The target is a bacterial ABM domain-containing protein.

Target sequence: MTIRVLMVRKMPRLFGGMEADLLPQLVPLLEDARELAFRQPGYISGETMRNVADPYEYLVISTWKSIEDWERWFAKPERKEIEGKIDSVLGVPTEYRVYSYD

Starting minibinder sequence: DWYERRERRLERKMRRAERDFAESRRLYRRAARMIRRGDDPREIMRTAEEAGRLDREGFLLAVFVLMQGM

Predicted starting complex, target first:
Amino acid sequence: MTIRVLMVRKMPRLFGGMEADLLPQLVPLLEDARELAFRQPGYISGETMRNVADPYEYLVISTWKSIEDWERWFAKPERKEIEGKIDSVLGVPTEYRVYSYD
Amino acid sequence: DWYERRERRLERKMRRAERDFAESRRLYRRAARMIRRGDDPREIMRTAEEAGRLDREGFLLAVFVLMQGM
Repeated sequence: MTIRVLMVRKMPRLFGGMEADLLPQLVPLLEDARELAFRQPGYISGETMRNVADPYEYLVISTWKSIEDWERWFAKPERKEIEGKIDSVLGVPTEYRVYSYD
Repeated sequence: DWYERRERRLERKMRRAERDFAESRRLYRRAARMIRRGDDPREIMRTAEEAGRLDREGFLLAVFVLMQGM
């Protein structure tokens, strides 16, 4: 059964307002994470939206053929490494919620 | 058509972010010069605050564009 996974990422608000200095670290990590997920068995699609009330908060919605496909991906060491680096740069863990149609 | 319009919007946002970053750096350098000259602290603060505002605006634009690639 097709599922949707909601990932909430919060961009940091740095003291002194120098958030832009994080971009050289974030760009390759986000690109690598997307590329790796894109190739996983069961991946269907993804989209990203910004919280209207909080421009530092982003919602990434991915669609998978089954929860088993997503759980296999979620458990992969390669995913854990890349996502761990992203969370470290952001300073706040990515939140996950998994939804199904049934 | 929708794809092309979306890509053009993202490109405009990125170009704006780049301009904001450049202007921000310019204003930070100006504020540093004002400090060395002993200029009015109120004017120094205004200059630095505008530089910070531009940096944040550019960051939010750039992140929005980058997140669309996910």

Every structure and binding outcome described here comes from computational prediction, not from measurement.

## Mutant 1: positions 55 and 67

The binder receives alanine in place of Asp55 and leucine in place of Met67, both in its second helix. Asp55 touches target Ala20 and lies near the negatively charged Glu19, while Met67 rests against target Arg9, Leu30, Thr48 and Tyr58.

As a variant of the starting design, this mutant is a stronger predicted binder. It becomes the parent sequence, the best design so far and the basis for further edits. Leu67 keeps the methionine's contacts, and Ala55 now packs against target Glu19. Relief of charge repulsion is a plausible reason, although neither edit is tested alone.

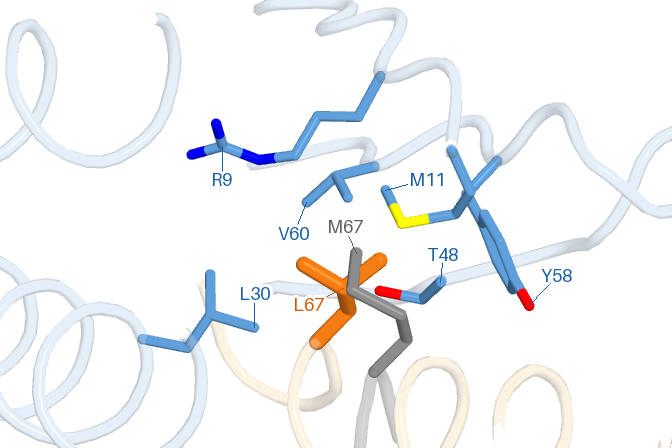
Leucine (orange) in place of binder Met67 (gray), with target residues including Arg9, Leu30, Thr48 and Tyr58 in blue. These views use one predicted model apiece and draw its polar contacts as dashes; only those that persist from model to model count as bonds in the text.

## Mutant 2: position 60

The edit is tryptophan in place of Leu60, a second-helix residue that nestles among target Met11, Pro55, Tyr56 and Tyr58.

Upon this edit, the complex is predicted to form far less readily, and the parent sequence stays. No reliable bound arrangement emerges, perhaps because the indole ring is too large for the space leucine fills.

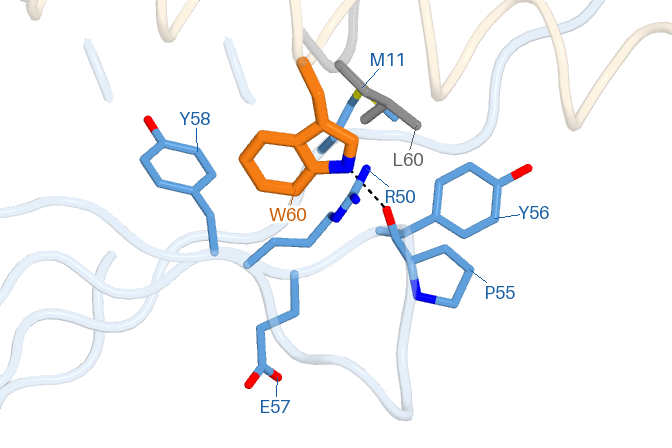
Tryptophan in place of binder Leu60, with target Met11, Pro55, Tyr56 and Tyr58.

## Mutant 3: position 64

One helical turn along, isoleucine goes in place of Phe64, whose ring lies against target Thr48 and Tyr58.

Versus the parent sequence, the mutant is expected to bind worse and is set aside. Its contacts cannot be assigned with confidence. Isoleucine branches close to the backbone, which may fit poorly at this point in the helix.

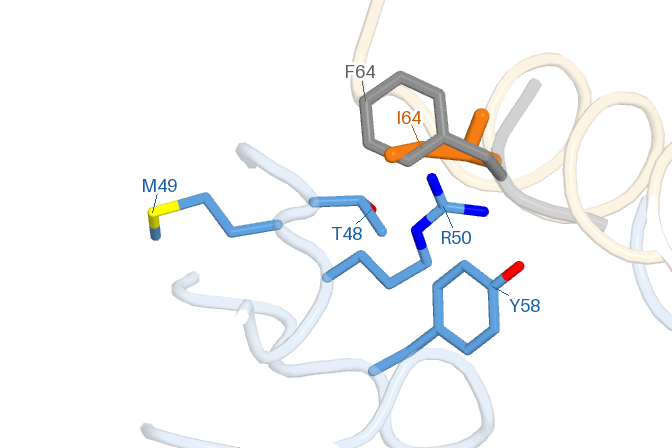
Isoleucine in place of binder Phe64, with target Thr48, Met49, Arg50 and Tyr58.

## Mutant 4: positions 28, 59 and 69

This mutant has glycine in place of Tyr28, valine in place of Phe59 and isoleucine in place of Gly69. Tyr28, in the first helix, touches target Gly16 and Gly17. Phe59, in the second, covers a largely hydrophobic target patch that includes Met11, Leu14, Leu22, Leu23 and Leu26. Gly69, in the tail, makes a backbone hydrogen bond to target Tyr43.

The edits render the binder less potent in the prediction, and the parent sequence stands. With three sites changed and the binder's placement uncertain, no single edit can be blamed.

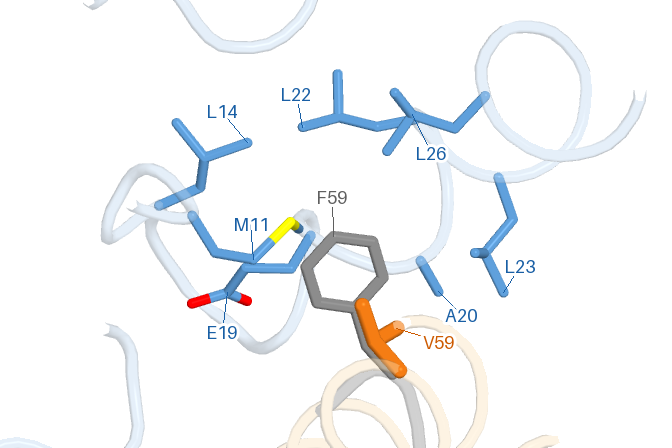
Valine in place of binder Phe59, with target Met11, Leu14, Glu19 and Leu23.

## Mutant 5: position 64

Here glutamate goes in place of Phe64, bringing a charge to where the ring meets target Thr48 and Tyr58.

Set against the parent sequence, this variant is a roughly equivalent predicted binder and is not adopted. The binder shifts, and Glu64 forms a salt bridge with target Arg50, which may compensate for the lost packing.

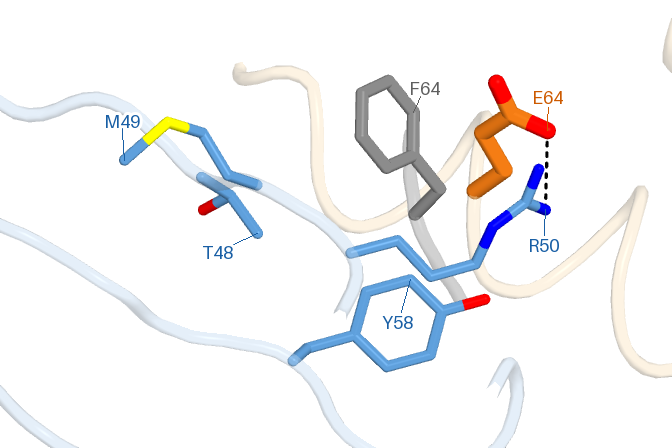
Glutamate in place of binder Phe64, with target Thr48, Arg50 and Tyr58.

## Mutant 6: positions 55, 64 and 70

The edits are glycine in place of Ala55, tryptophan in place of Phe64 and glutamine in place of the terminal Met70. Ala55 touches target Glu19, Phe64 meets target Thr48 and Tyr58, and Met70 lies on target Leu30 and Arg34.

As a variant of the parent sequence, this is computed to be about equally effective, so nothing carries forward. Gly55 only grazes target Glu19, and Trp64 retains target Tyr58. Gln70 hydrogen-bonds to target Arg9 and the Leu30 backbone, so polar gains may balance reduced packing.

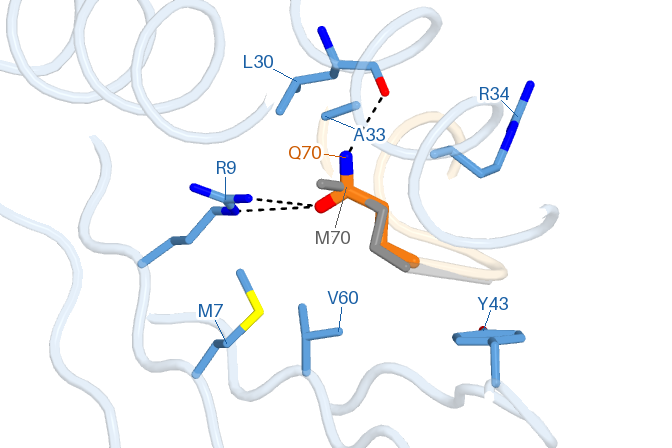
Glutamine in place of binder Met70, with target Arg9, Leu30 and Arg34.

## Mutant 7: positions 59, 67 and 68

The binder takes tyrosine in place of Phe59, glutamate in place of Leu67 and lysine in place of Gln68. Phe59 covers the patch around target Leu23, Leu67 sits among target Arg9, Leu30, Thr48 and Tyr58, and Gln68 brushes target Arg34 and Thr48.

With these edits, the modelled complex forms less readily, and they are dropped. No dependable binding geometry is found. Burying a hydroxyl or carboxylate among hydrophobic groups could be costly, but the individual effects cannot be separated.

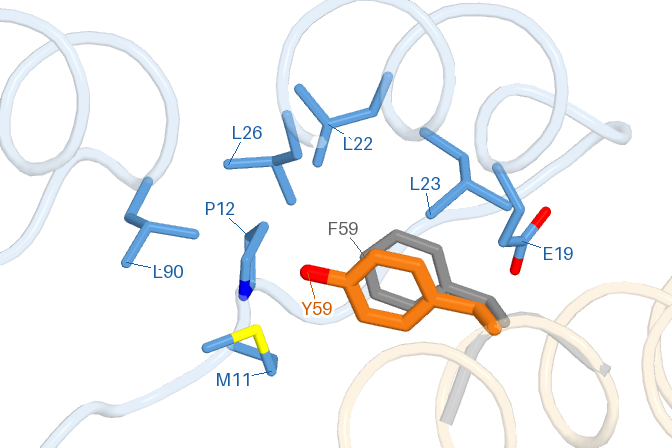
Tyrosine in place of binder Phe59, overlaid on the parent's pose, with target Met11, Leu22, Leu23 and Leu26.

## Mutant 8: position 56

The edit is phenylalanine in place of Arg56, a second-helix residue in light contact with target Leu14, Glu19 and Tyr56.

Versus the parent sequence, the mutant is predicted to bind far worse and is discarded. It has no well-defined position on the target, and the arginine's sparse contacts do not explain so large a loss. A positive charge near target Glu19 may matter more than those contacts suggest.

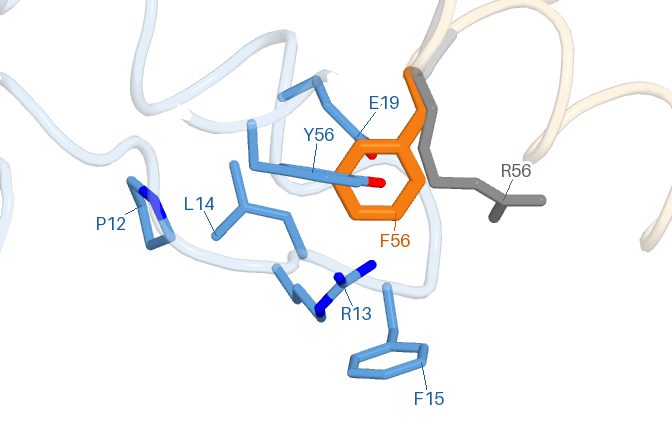
Phenylalanine in place of binder Arg56, overlaid on the parent's pose, with target Leu14, Glu19 and Tyr56.

## Mutant 9: position 67

Isoleucine goes in place of Leu67, which contacts target Arg9, Leu30, Thr48 and Tyr58.

The edit leaves the binder's predicted potency about the same, and leucine stays. Ile67 loses target Arg9 but keeps the other partners and the backbone hydrogen bond to Thr48. This site appears to accept either aliphatic shape.

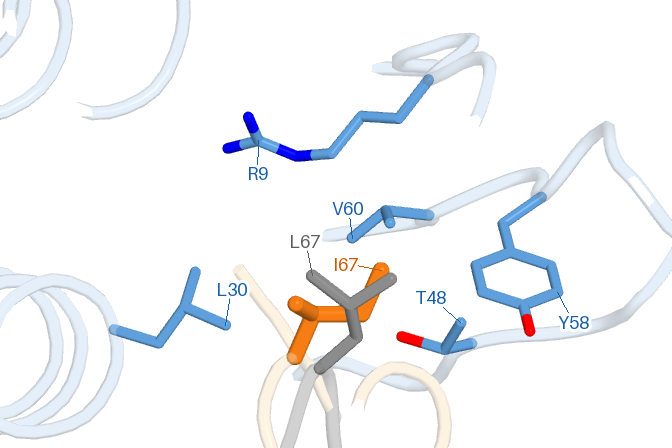
Isoleucine in place of binder Leu67, with target Arg9, Leu30, Thr48 and Tyr58.

## Mutant 10: position 21

In the first helix, leucine goes in place of Phe21, which leans on target Glu19 and Leu23.

Set against the parent sequence, this variant is a stronger predicted binder, and Leu21 is carried forward. It only skims the same target residues, so contacts do not explain the gain. A smaller side chain might let the neighbouring helix settle more comfortably.

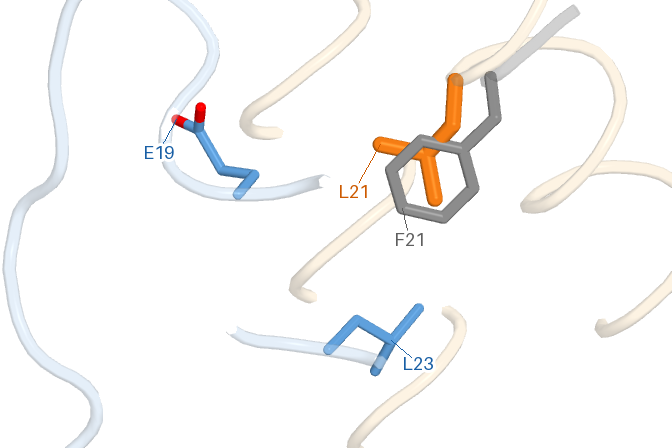
Leucine in place of binder Phe21, with target Glu19 and Leu23.

## Mutant 11: positions 56, 64 and 70

This mutant has lysine in place of Arg56, leucine in place of Phe64 and phenylalanine in place of Met70. In the current parent sequence, Arg56 touches target Tyr56, Phe64 meets target Thr48 and Tyr58, and Met70 rests on target Leu30 and Arg34.

As a variant of that sequence, it is computed to be a stronger binder, and all three edits are kept. Lys56 still touches target Tyr56, and Leu64 adds target Met49. Phe70 adds target Ala33 and Phe38, plus a backbone hydrogen bond to Arg9. Broader hydrophobic packing probably helps, though the credit belongs to the set.

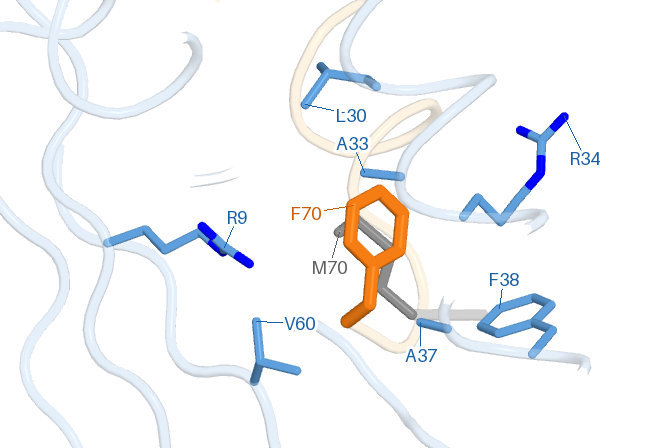
Phenylalanine in place of binder Met70, with target Leu30, Ala33, Arg34 and Phe38.

## Mutant 12: positions 60, 68 and 70

The edits are arginine in place of Leu60, isoleucine in place of Gln68 and tyrosine in place of Phe70. Leu60 contacts target Met11, Pro55 and Tyr56, Gln68 hydrogen-bonds to the backbone of target Thr48, and Phe70 lies along the target helix bearing Ala33.

Upon these edits, the complex is expected to form far less readily, and the parent sequence is retained. The binder cannot be placed reliably. Each edit could contribute, since two bring polar groups into hydrophobic sites and the other removes a hydrogen-bonding side chain.

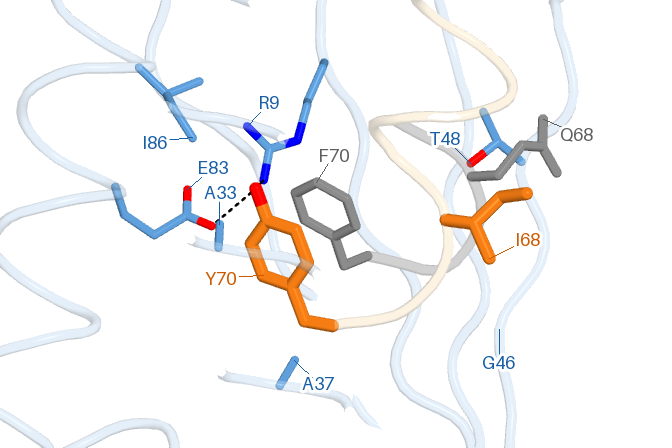
Tyrosine in place of binder Phe70 and isoleucine in place of Gln68, with target Arg9, Ala33, Ala37 and Thr48.

## Mutant 13: position 56

Arginine returns in place of Lys56, which rests against target Tyr56.

Versus the parent sequence, the mutant is modelled to bind about equally well, so lysine remains. Arg56 makes only glancing contact with target Glu19 and Tyr56. The two basic residues seem interchangeable, suggesting that mutant 11 owes its gain to position 64, position 70 or both.

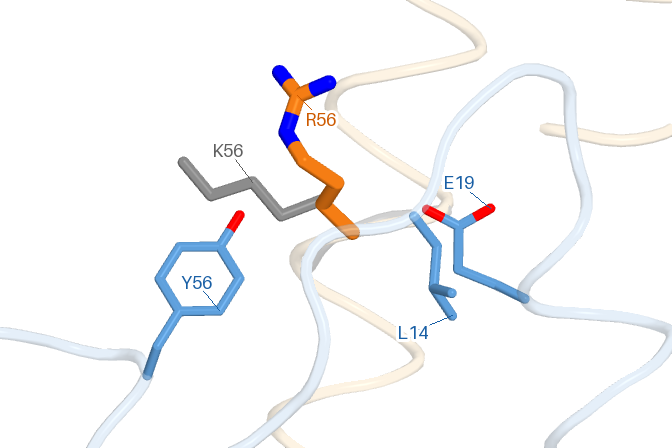
Arginine in place of binder Lys56, with target Leu14, Glu19 and Tyr56.

## Mutant 14: positions 64 and 70

The binder takes phenylalanine in place of Leu64 and glutamine in place of Phe70. Leu64 touches target Thr48, Met49 and Tyr58, and Phe70 touches target Leu30, Ala33, Arg34 and Phe38.

The pair is predicted to render the binder less potent and is not kept. Phe64 reaches only target Tyr58. Gln70 hydrogen-bonds to target Arg9, Leu30 and Tyr43 but gives up Ala33 and Phe38. The hydrogen bonds apparently do not repay the packing lost across both sites.

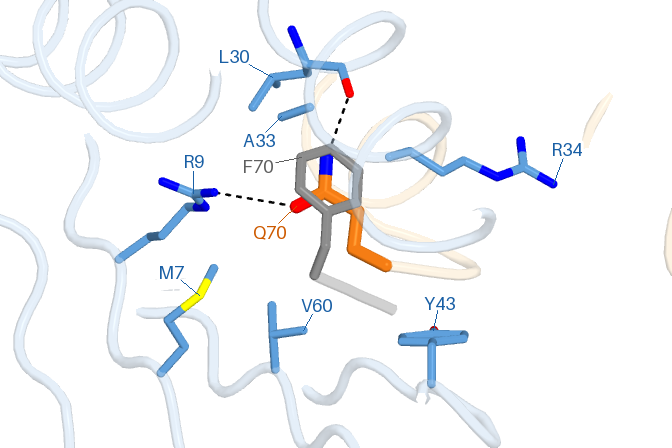
Glutamine in place of binder Phe70, with target Arg9, Leu30, Arg34 and Tyr43.

## Mutant 15: positions 60, 64 and 66

This mutant has methionine in place of Leu60, isoleucine in place of Leu64 and alanine in place of Leu66. These second-helix leucines meet the target around Pro55, around Met49, and at Val27 and Leu30, respectively.

Set against the parent sequence, the variant is a far weaker predicted binder and is dropped. No trustworthy contacts can be read from it. Isoleucine at 64 is already unfavorable in mutant 3, and a more flexible residue at 60 or a shorter one at 66 may add to the cost.

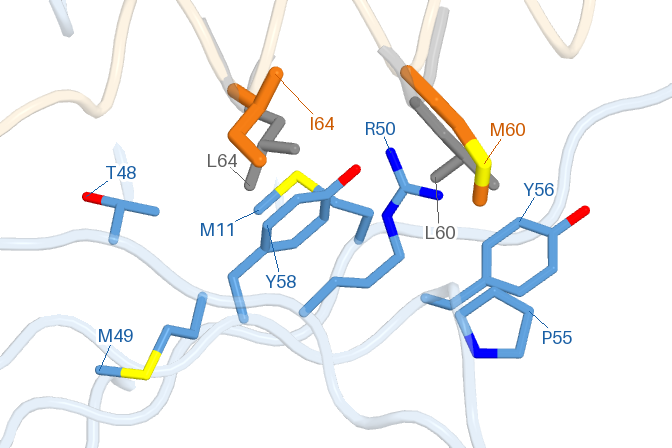
Methionine in place of binder Leu60 and isoleucine in place of Leu64, with target Met11, Met49, Pro55 and Tyr58.

## Mutant 16: position 59

The sole edit is valine in place of Phe59, whose ring now contacts target Pro12, Leu14, Glu19, Leu22, Leu23 and Leu26.

As a variant of the parent sequence, this is a stronger binder in the prediction, and it becomes the new parent. Val59 covers a smaller patch, target Glu19, Ala20 and Leu23, while binder Ala55 and Lys56 gain contact with target Gly17. The smaller side chain may let the helix sit closer to that target loop. The loss in mutant 4, which shares this edit, may therefore reflect its other edits or its different parent.

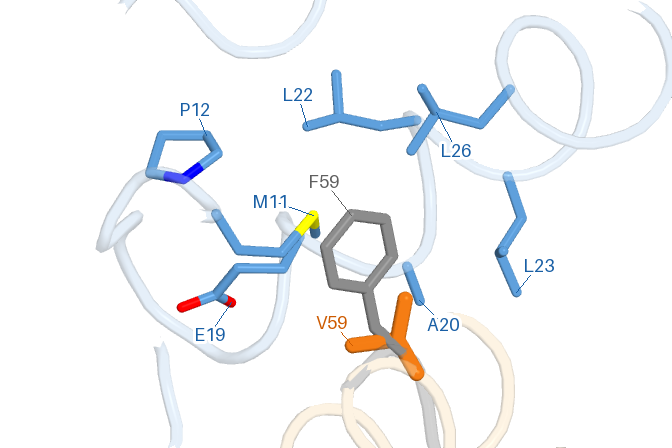
Valine in place of binder Phe59, with target Glu19, Ala20 and Leu23.

## Mutant 17: positions 56, 68 and 69

The edits are asparagine in place of Lys56, asparagine in place of Gln68 and arginine in place of Gly69. Lys56 touches target Gly17 and Glu19, Gln68 hydrogen-bonds to target Thr48, and the Gly69 backbone bonds to target Tyr43 and Thr48.

Upon these edits, the complex is predicted to form far less readily, and none is kept. The binder shifts, with Asn56 hydrogen-bonding to target Leu14 and Tyr56. Asn68 holds on to target Thr48, but Arg69 finds no stable partner. Losing the glycine's backbone bonds or the charge at 56 could each contribute.

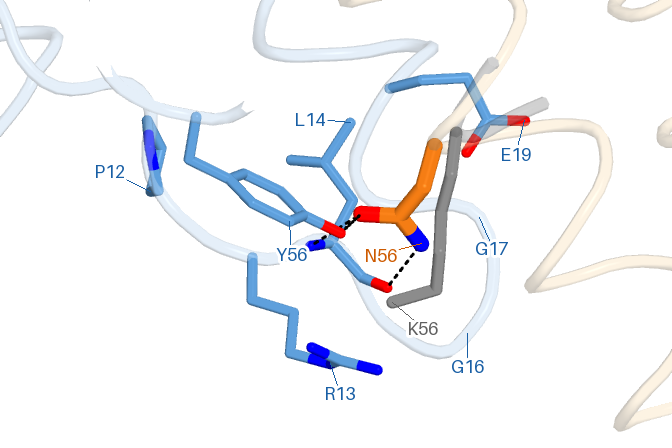
Asparagine in place of binder Lys56, with target Leu14, Gly17, Glu19 and Tyr56.

## What the target wants from a binder

Mutant 16 is the best design overall and is predicted to bind far better than the start. It carries Leu21, Ala55, Lys56, Val59, Leu64, Leu67 and Phe70.

Final sequence: DWYERRERRLERKMRRAERDLAESRRLYRRAARMIRRGDDPREIMRTAEEAGRLAKEGVLLAVLVLLQGF

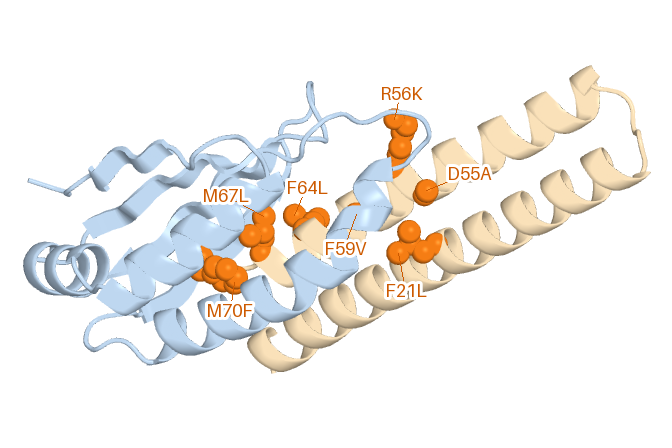
The final complex, with the target pale blue, the binder pale orange and side chains that differ from the start as orange spheres.

The predictions favor an interface carried by the binder's second helix and tail, with modestly sized aliphatic side chains along the helix. Val59 meets target Leu23, Leu60 and Val63 meet target Met11, Leu66 meets target Val27 and Leu30, and Leu64 and Leu67 meet target Tyr58. Position 67 also accepts isoleucine, and at 64 a glutamate paired with target Arg50 matches phenylalanine. More contact is not always better, since smaller residues outperform phenylalanine at both 21 and 59.

Near target Glu19, the favored designs have a small neutral residue at 55 and lysine or arginine at 56. In the tail, they keep Gln68 and Gly69 hydrogen-bonded to target Thr48 and end with phenylalanine against target Ala33 and Phe38.

The predictions argue most directly against tryptophan at 60, phenylalanine at 56 and isoleucine at 64. Aspartate at 55, charged residues at 60 or 67, and replacements for Gly69 also look unfavorable, although that evidence comes only from combined edits.